The target is a GIY-YIG domain-containing protein from Alphaproteobacteria.

Target sequence: MGIGVLRPPPAIASAWQTRPCVYILASRRHGTLYVGVTGDLVRRVWVHREHPSGFCAHYRVDRLVWYEPQTDMIAAIAFEKRLKRWRRAWKIALIEKQNPDWRDLYPELTTGTAGLQAIERPSRQ

Starting minibinder: DASLETYFFEANGVFVRVMVLDKDGGKVDLKSLFEDVKKAAEKVLKKAKTAKEVLEGMHKEAREILKKYGGDKLRMMILIKNPAYQVSTDVKAQ

Modelled complex:
Amino acid sequence: MGIGVLRPPPAIASAWQTRPCVYILASRRHGTLYVGVTGDLVRRVWVHREHPSGFCAHYRVDRLVWYEPQTDMIAAIAFEKRLKRWRRAWKIALIEKQNPDWRDLYPELTTGTAGLQAIERPSRQ
Amino acid sequence: DASLETYFFEANGVFVRVMVLDKDGGKVDLKSLFEDVKKAAEKVLKKAKTAKEVLEGMHKEAREILKKYGGDKLRMMILIKNPAYQVSTDVKAQ
Repeated sequence: MGIGVLRPPPAIASAWQTRPCVYILASRRHGTLYVGVTGDLVRRVWVHREHPSGFCAHYRVDRLVWYEPQTDMIAAIAFEKRLKRWRRAWKIALIEKQNPDWRDLYPELTTGTAGLQAIERPSRQ
Repeated sequence: DASLETYFFEANGVFVRVMVLDKDGGKVDLKSLFEDVKKAAEKVLKKAKTAKEVLEGMHKEAREILKKYGGDKLRMMILIKNPAYQVSTDVKAQ
């Protein structure tokens, strides 16, 4: 996987905040769960959905059902490690506290509550 | 082989983020692509008066840009944010 990321200038970075996050993907309501950590949630979930690999590809895990920003990457990594060891029932309770219907939260990351979105989904060919 | 490239810029007082996923990894002139996106954003944002006009204009421009750079494996997302609205367009080359 080739990586090339330009860091935003400080003024642009403040307007388009990218914060460390811990997140949970699910294959479906009460399905397979994947716990992850990232410095850029929008970018990370977009990649999960458009170019899946590994565990998430194998189990078709791509729905963003929960996330929480963290103070910094050290805190985010520490919390992600703890959350991975939680019992499944505790992870489900965590998701359902804020997202009882297991809605896909990805659209709100790209448009917000007052935004508009146009998406082209590829067809299989 | 896949690559993910991100470009941030400001156009007409509006912040823009562009992400390009190139599944063939580096075969596309991304520098020229990003400059074309910046020019398109400047044009659209100068004319558009509403969030809907921004979205429709950027969607049309993004499709044209991807046609120019080609490839079954190219996917682009453009996110535009200012205090009043946020819009995004997510397109694939044909």

Every structure here, and every verdict on whether a swap strengthened, weakened or preserved binding, was computed rather than measured.

Given T to S at position 50 of the binder, the model expected unaltered binding. Neither side chain made lasting contact with the target from this loop, so the lost methyl group probably mattered little. The starting design remained the template.

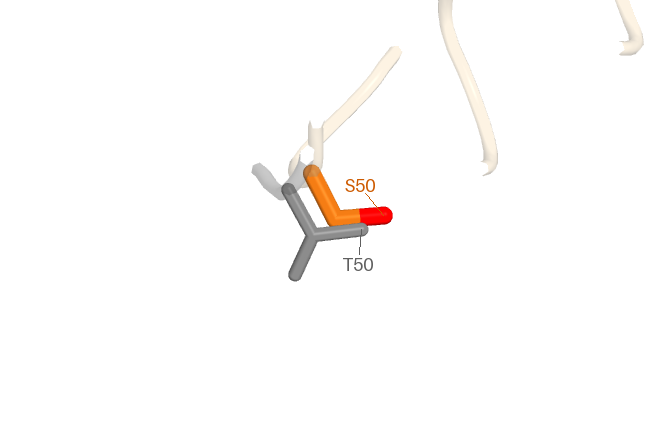
T to S at position 50, with no target residue near enough to draw; close-ups show the old side chain in gray, the new in orange and target residues in blue. Here and below, any dashes link polar atoms that lie close in one sampled model; the text goes by what most predictions agree on, which may be fewer bonds.

Swapping K to R at position 23 seemed not to matter for predicted binding. The lysine had hydrogen-bonded to the backbone of target E50, while the arginine only grazed target E50 and H51. That loop bond appeared dispensable, and the template stayed.

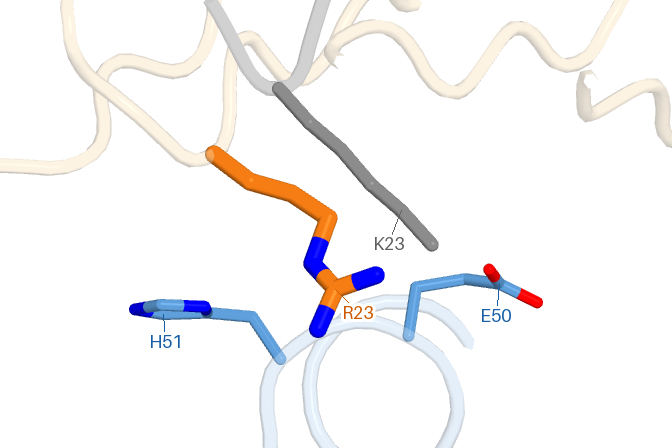
K to R at position 23, with target E50 and H51.

I'd call the next design, T to L at position 6 with K to L at position 23, a heavy loser for predicted binding. Binder T6, on the first strand, had brushed target V5, L6 and R43, and binder K23 had bonded to the target backbone. With both made nonpolar, the model could not place the binder reliably. Neither swap could be blamed alone, and both were dropped.

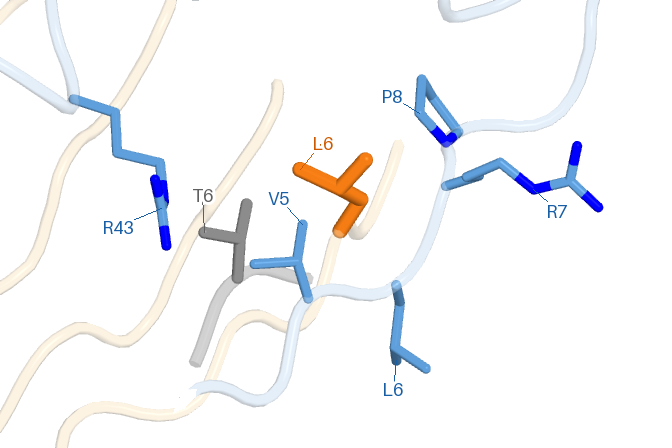
T to L at position 6, overlaid on the earlier pose, with target V5, L6, R7, P8 and R43.

E to N at position 5 was worth a look: it did not move predicted binding. The glutamate had rested against target G4, and the asparagine found no regular partner. This first-strand contact seemed to contribute little, and the swap was not kept.

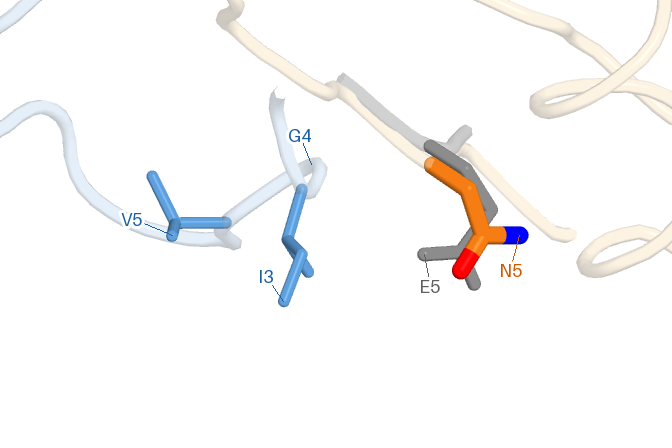
E to N at position 5, with target I3, G4 and V5.

The binder was then changed by V to I at position 16 and M to L at position 77. What followed was a predicted enhancement. On the second strand, binder I16 just reached target W16, which the valine had not. On the third, binder L77 kept the methionine's contact with target W46 but gave up target T110. Binder S88 gained a hydrogen bond to that threonine, binder Q86 paired backbones with target G112, and binder F15 met target W16, while the binder's second helix lost some contacts. Leucine may have fitted the tryptophan more snugly, but credit could not be divided between the swaps. This design became the template.

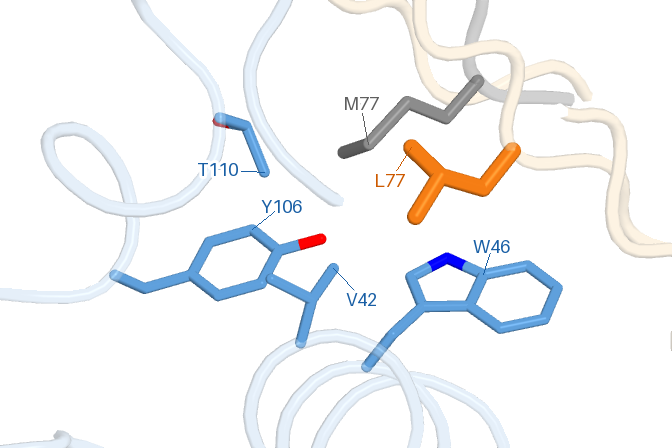
M to L at position 77, with target V42, W46, Y106 and T110.

With D to N at position 90, interaction with the target was predicted to be favoured. The aspartate, on the fourth strand, had hydrogen-bonded to target W46 but sat near the like charge of target E50. The asparagine bonded to both. A neutral amide of similar size can donate a hydrogen bond to a carboxylate, so it probably turned repulsion into attraction. The swap joined the template.

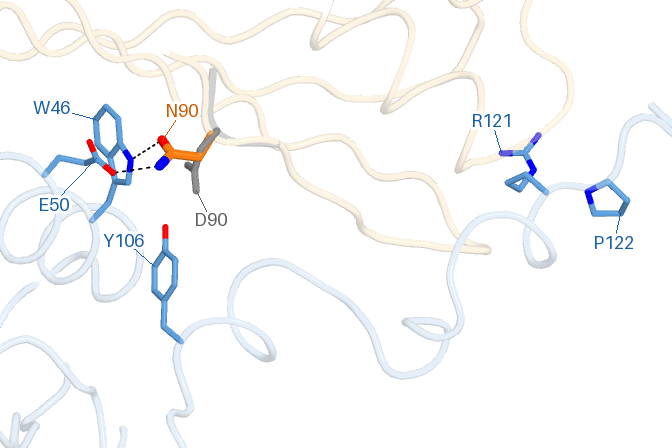
D to N at position 90, with target W46, E50 and Y106.

Given F to H at position 15, the model expected binding to hold level. The phenylalanine had lain across target I12, A15 and W16 from the second strand, and the smaller, more polar ring kept A15 and W16. Reaching target I12 from here seemed optional. The template was unchanged.

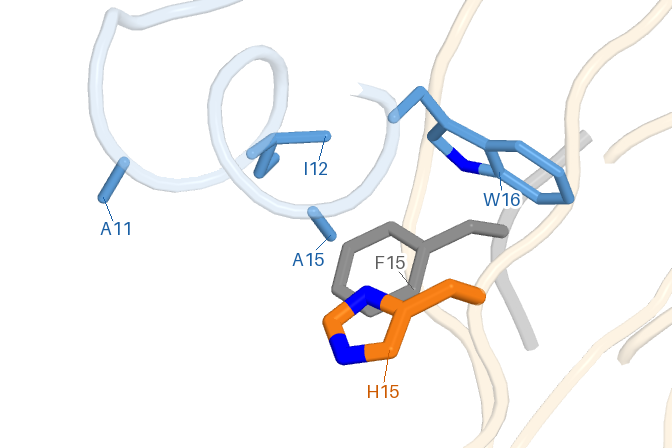
F to H at position 15, with target A11, I12, A15 and W16.

L to I at position 77 seemed to hurt predicted binding. Isoleucine still touched target W46, but binder N90 lost its hydrogen bond to target E50, and binder R75 no longer lay along that glutamate. Branching closer to the backbone may have unsettled these neighbours. Leucine stayed.

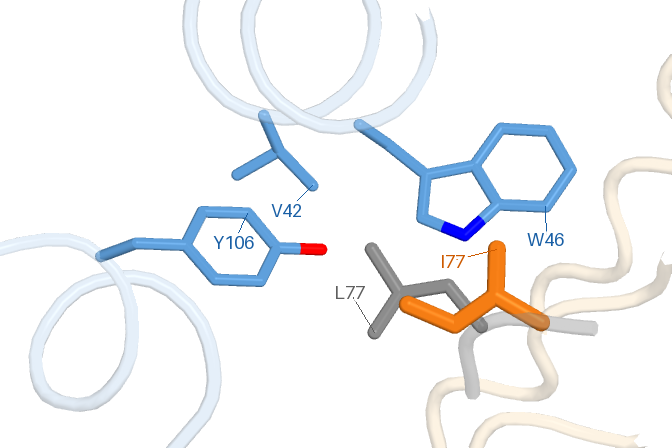
L to I at position 77, with target V42, W46 and Y106.

I'd call R to I at position 75 neutral for predicted binding. Isoleucine preserved this third-strand residue's contact with target W46 and E50, but not its salt bridge to E50. Binder K92 formed that bridge instead, perhaps making up the loss. The template kept its arginine.

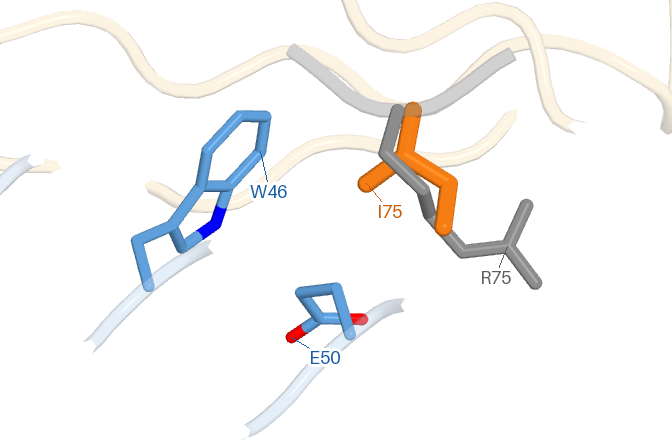
R to I at position 75, with target W46 and E50.

S to Q at position 88 was worth a look, because it impaired modelled binding. Both residues touched target T110 from the fourth strand, but only the serine hydrogen-bonded to it. Glutamine was probably too long to bond at such close range, and it was discarded.

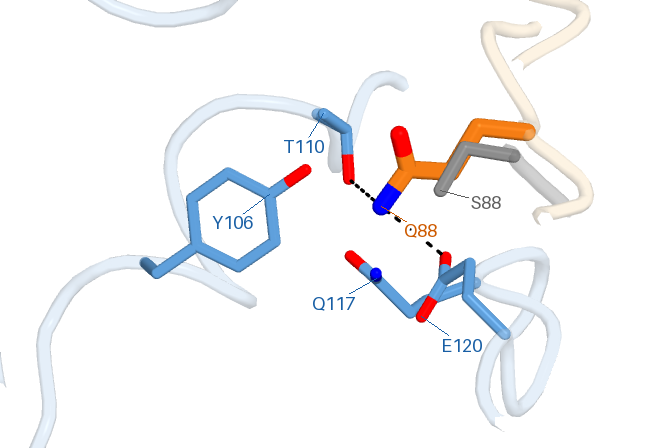
S to Q at position 88, with target Y106, T110, Q117 and E120.

The next design combined Y to K at position 7 with F to P at position 15. No net effect on binding was predicted. The lysine gave up the tyrosine's contacts with target I3 and G4. The proline, like histidine before it, kept target A15 and W16 and lost I12. Neither aromatic ring appeared essential, though neither swap was carried forward.

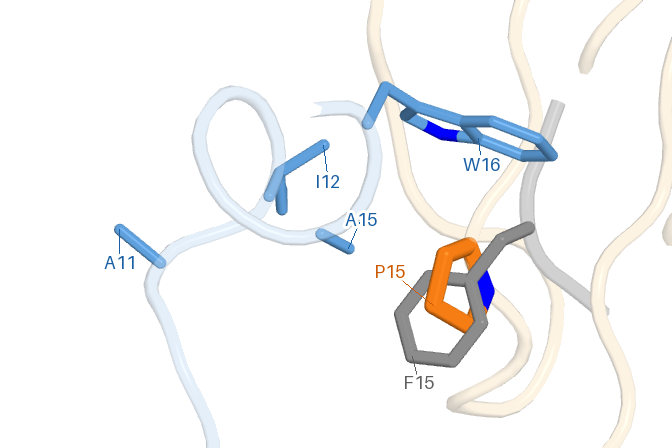
F to P at position 15, with target A11, I12, A15 and W16.

Under E to Y at position 10, the modelled interaction was unaffected. The binder shifted on the target, but tyrosine leaned against target I12 from the first strand as glutamate had. The ring apparently added nothing useful, and the template stood.

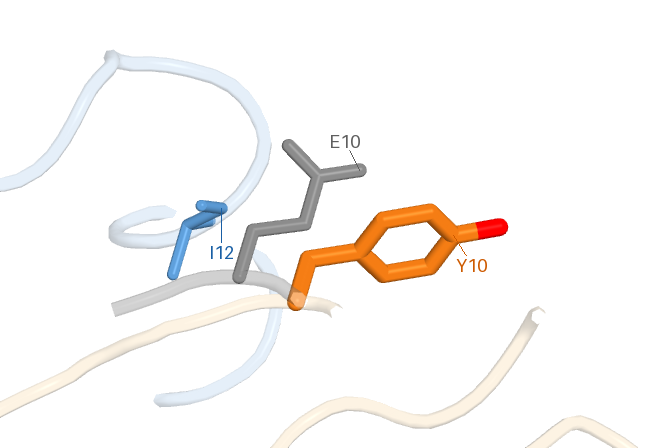
E to Y at position 10, with target I12.

Given L to H at position 77, the model expected greatly diminished binding. Leucine had nestled against target W46, whereas the histidine design had no dependable placement on the target. A rigid, polar ring probably suited this hydrophobic spot poorly, and the swap was rejected.

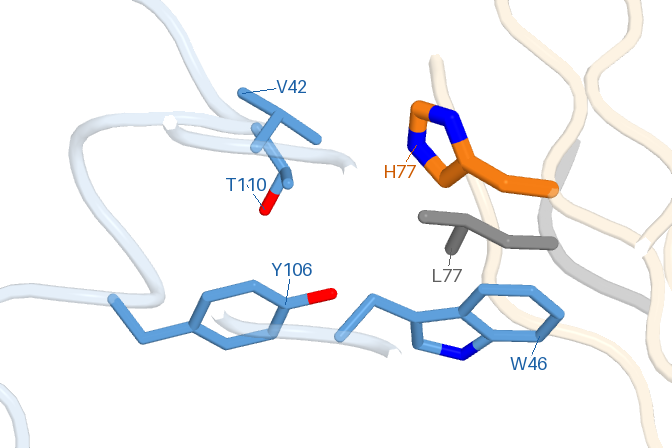
L to H at position 77, overlaid on the earlier pose, with target V42, W46, Y106 and T110.

N to E at position 82 seemed to weaken predicted binding. Neither residue engaged the target consistently from the third strand, though the binder settled differently. The contacts did not explain the loss, and asparagine was retained.

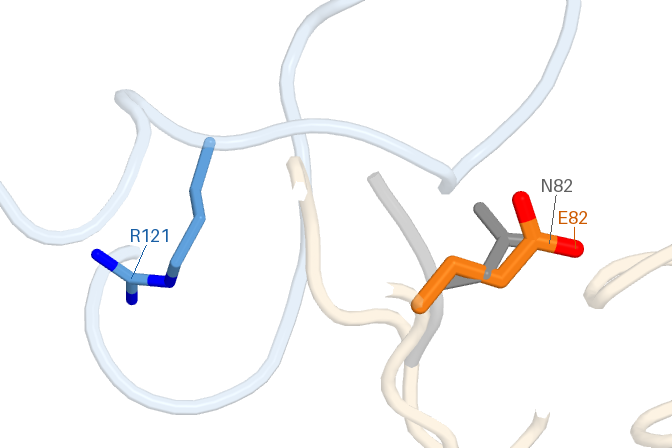
N to E at position 82, with target R121.

I'd call K to F at position 31, together with V to S at position 87, a loser for predicted binding. Position 31, in the first helix, had no stable target contact either way, and the serine lost the valine's light touch on target T110. The pose moved, and binder Q86 lost its side-chain contact with target T110 and its backbone pairing with target G112. Serine favours strands less than valine and may have loosened the fourth strand, but the swaps were not tested separately. Both were dropped.

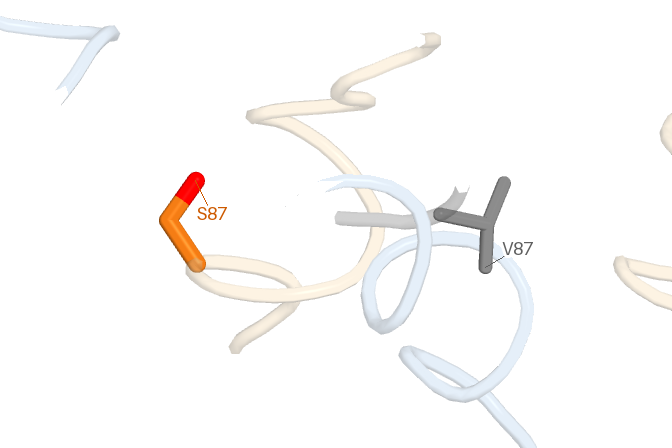
V to S at position 87, with the old binder overlaid on the new pose and no target residue near enough to draw.

F to D at position 8 was worth a look, because it improved predicted binding. The phenylalanine had touched target P8 and W16 from the first strand, and the aspartate kept only W16. The ring may have been bulkier than the site needed, but the contacts did not account for the gain. This design became the template.

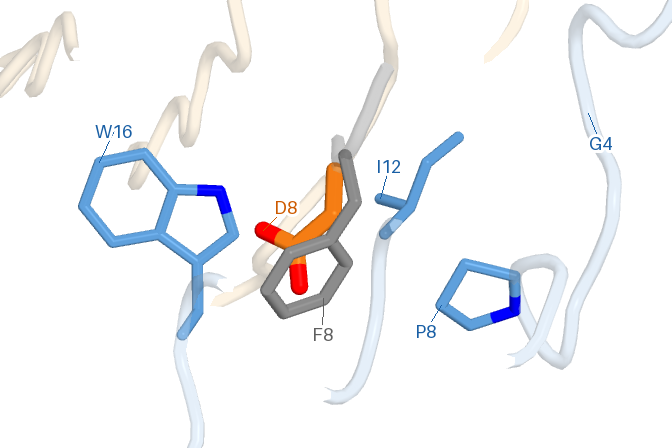
F to D at position 8, with target G4, P8, I12 and W16.

The binder was changed by K to E at position 81. What followed was a severe predicted impairment. The lysine, on the third strand, had lain against target A15 and W16 and hydrogen-bonded to the backbone of A15. Glutamate kept only W16, and the pose shifted. Binder D8, E10 and F15 lost their contacts with target W16, I12 and A15, respectively. A carboxylate cannot donate a hydrogen bond to a backbone carbonyl, so the swap probably released an anchor for this whole patch. Lysine stayed.

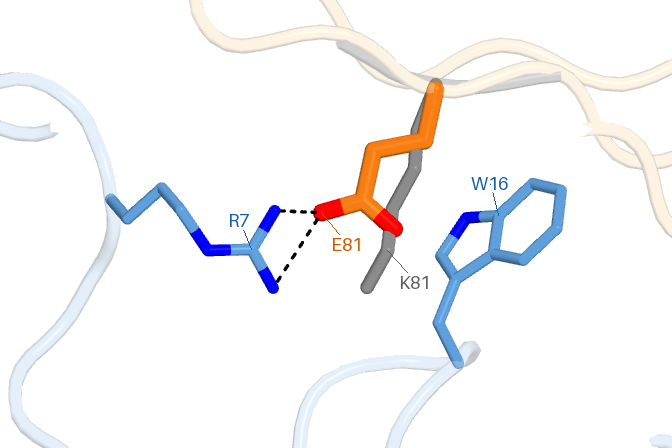
K to E at position 81, with the old binder overlaid on the new pose, and target R7 and W16.

The best design overall carried F to D at position 8, V to I at position 16, M to L at position 77 and D to N at position 90. It was predicted to bind far better than the start, with a confidently modelled interface.

Final minibinder: DASLETYDFEANGVFIRVMVLDKDGGKVDLKSLFEDVKKAAEKVLKKAKTAKEVLEGMHKEAREILKKYGGDKLRMLILIKNPAYQVSTNVKAQ

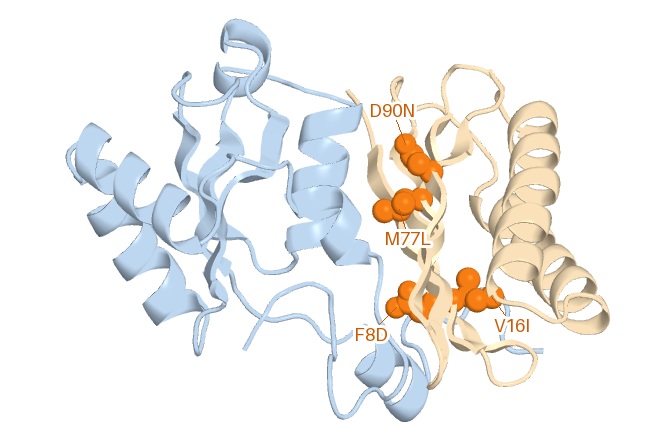
The final complex, with the target pale blue, the binder pale orange and the changed side chains as orange spheres.

The predictions favoured a binder sheet covering the target's W16 and W46, with polar partners around them. Against target W46 they preferred leucine at binder position 77, supported by binder L4, M19 and L21. Beside target E50 they favoured a neutral amide at position 90, with a salt bridge from either binder R75 or K92. Near target A15 and W16 they favoured lysine at position 81 and aspartate over phenylalanine at position 8, while position 15 tolerated smaller rings. At target T110 they preferred a short hydrogen-bonding residue, serine, at position 88. Binder R17, bridging to target D40, and binder L79 and Q86, touching target T110, also carried the interface but were never varied.

The predictions argued against isoleucine and especially histidine at binder position 77, acids at positions 81, 82 and 90, and glutamine at position 88. They also disfavoured leucines together at positions 6 and 23, and phenylalanine at position 31 combined with serine at position 87.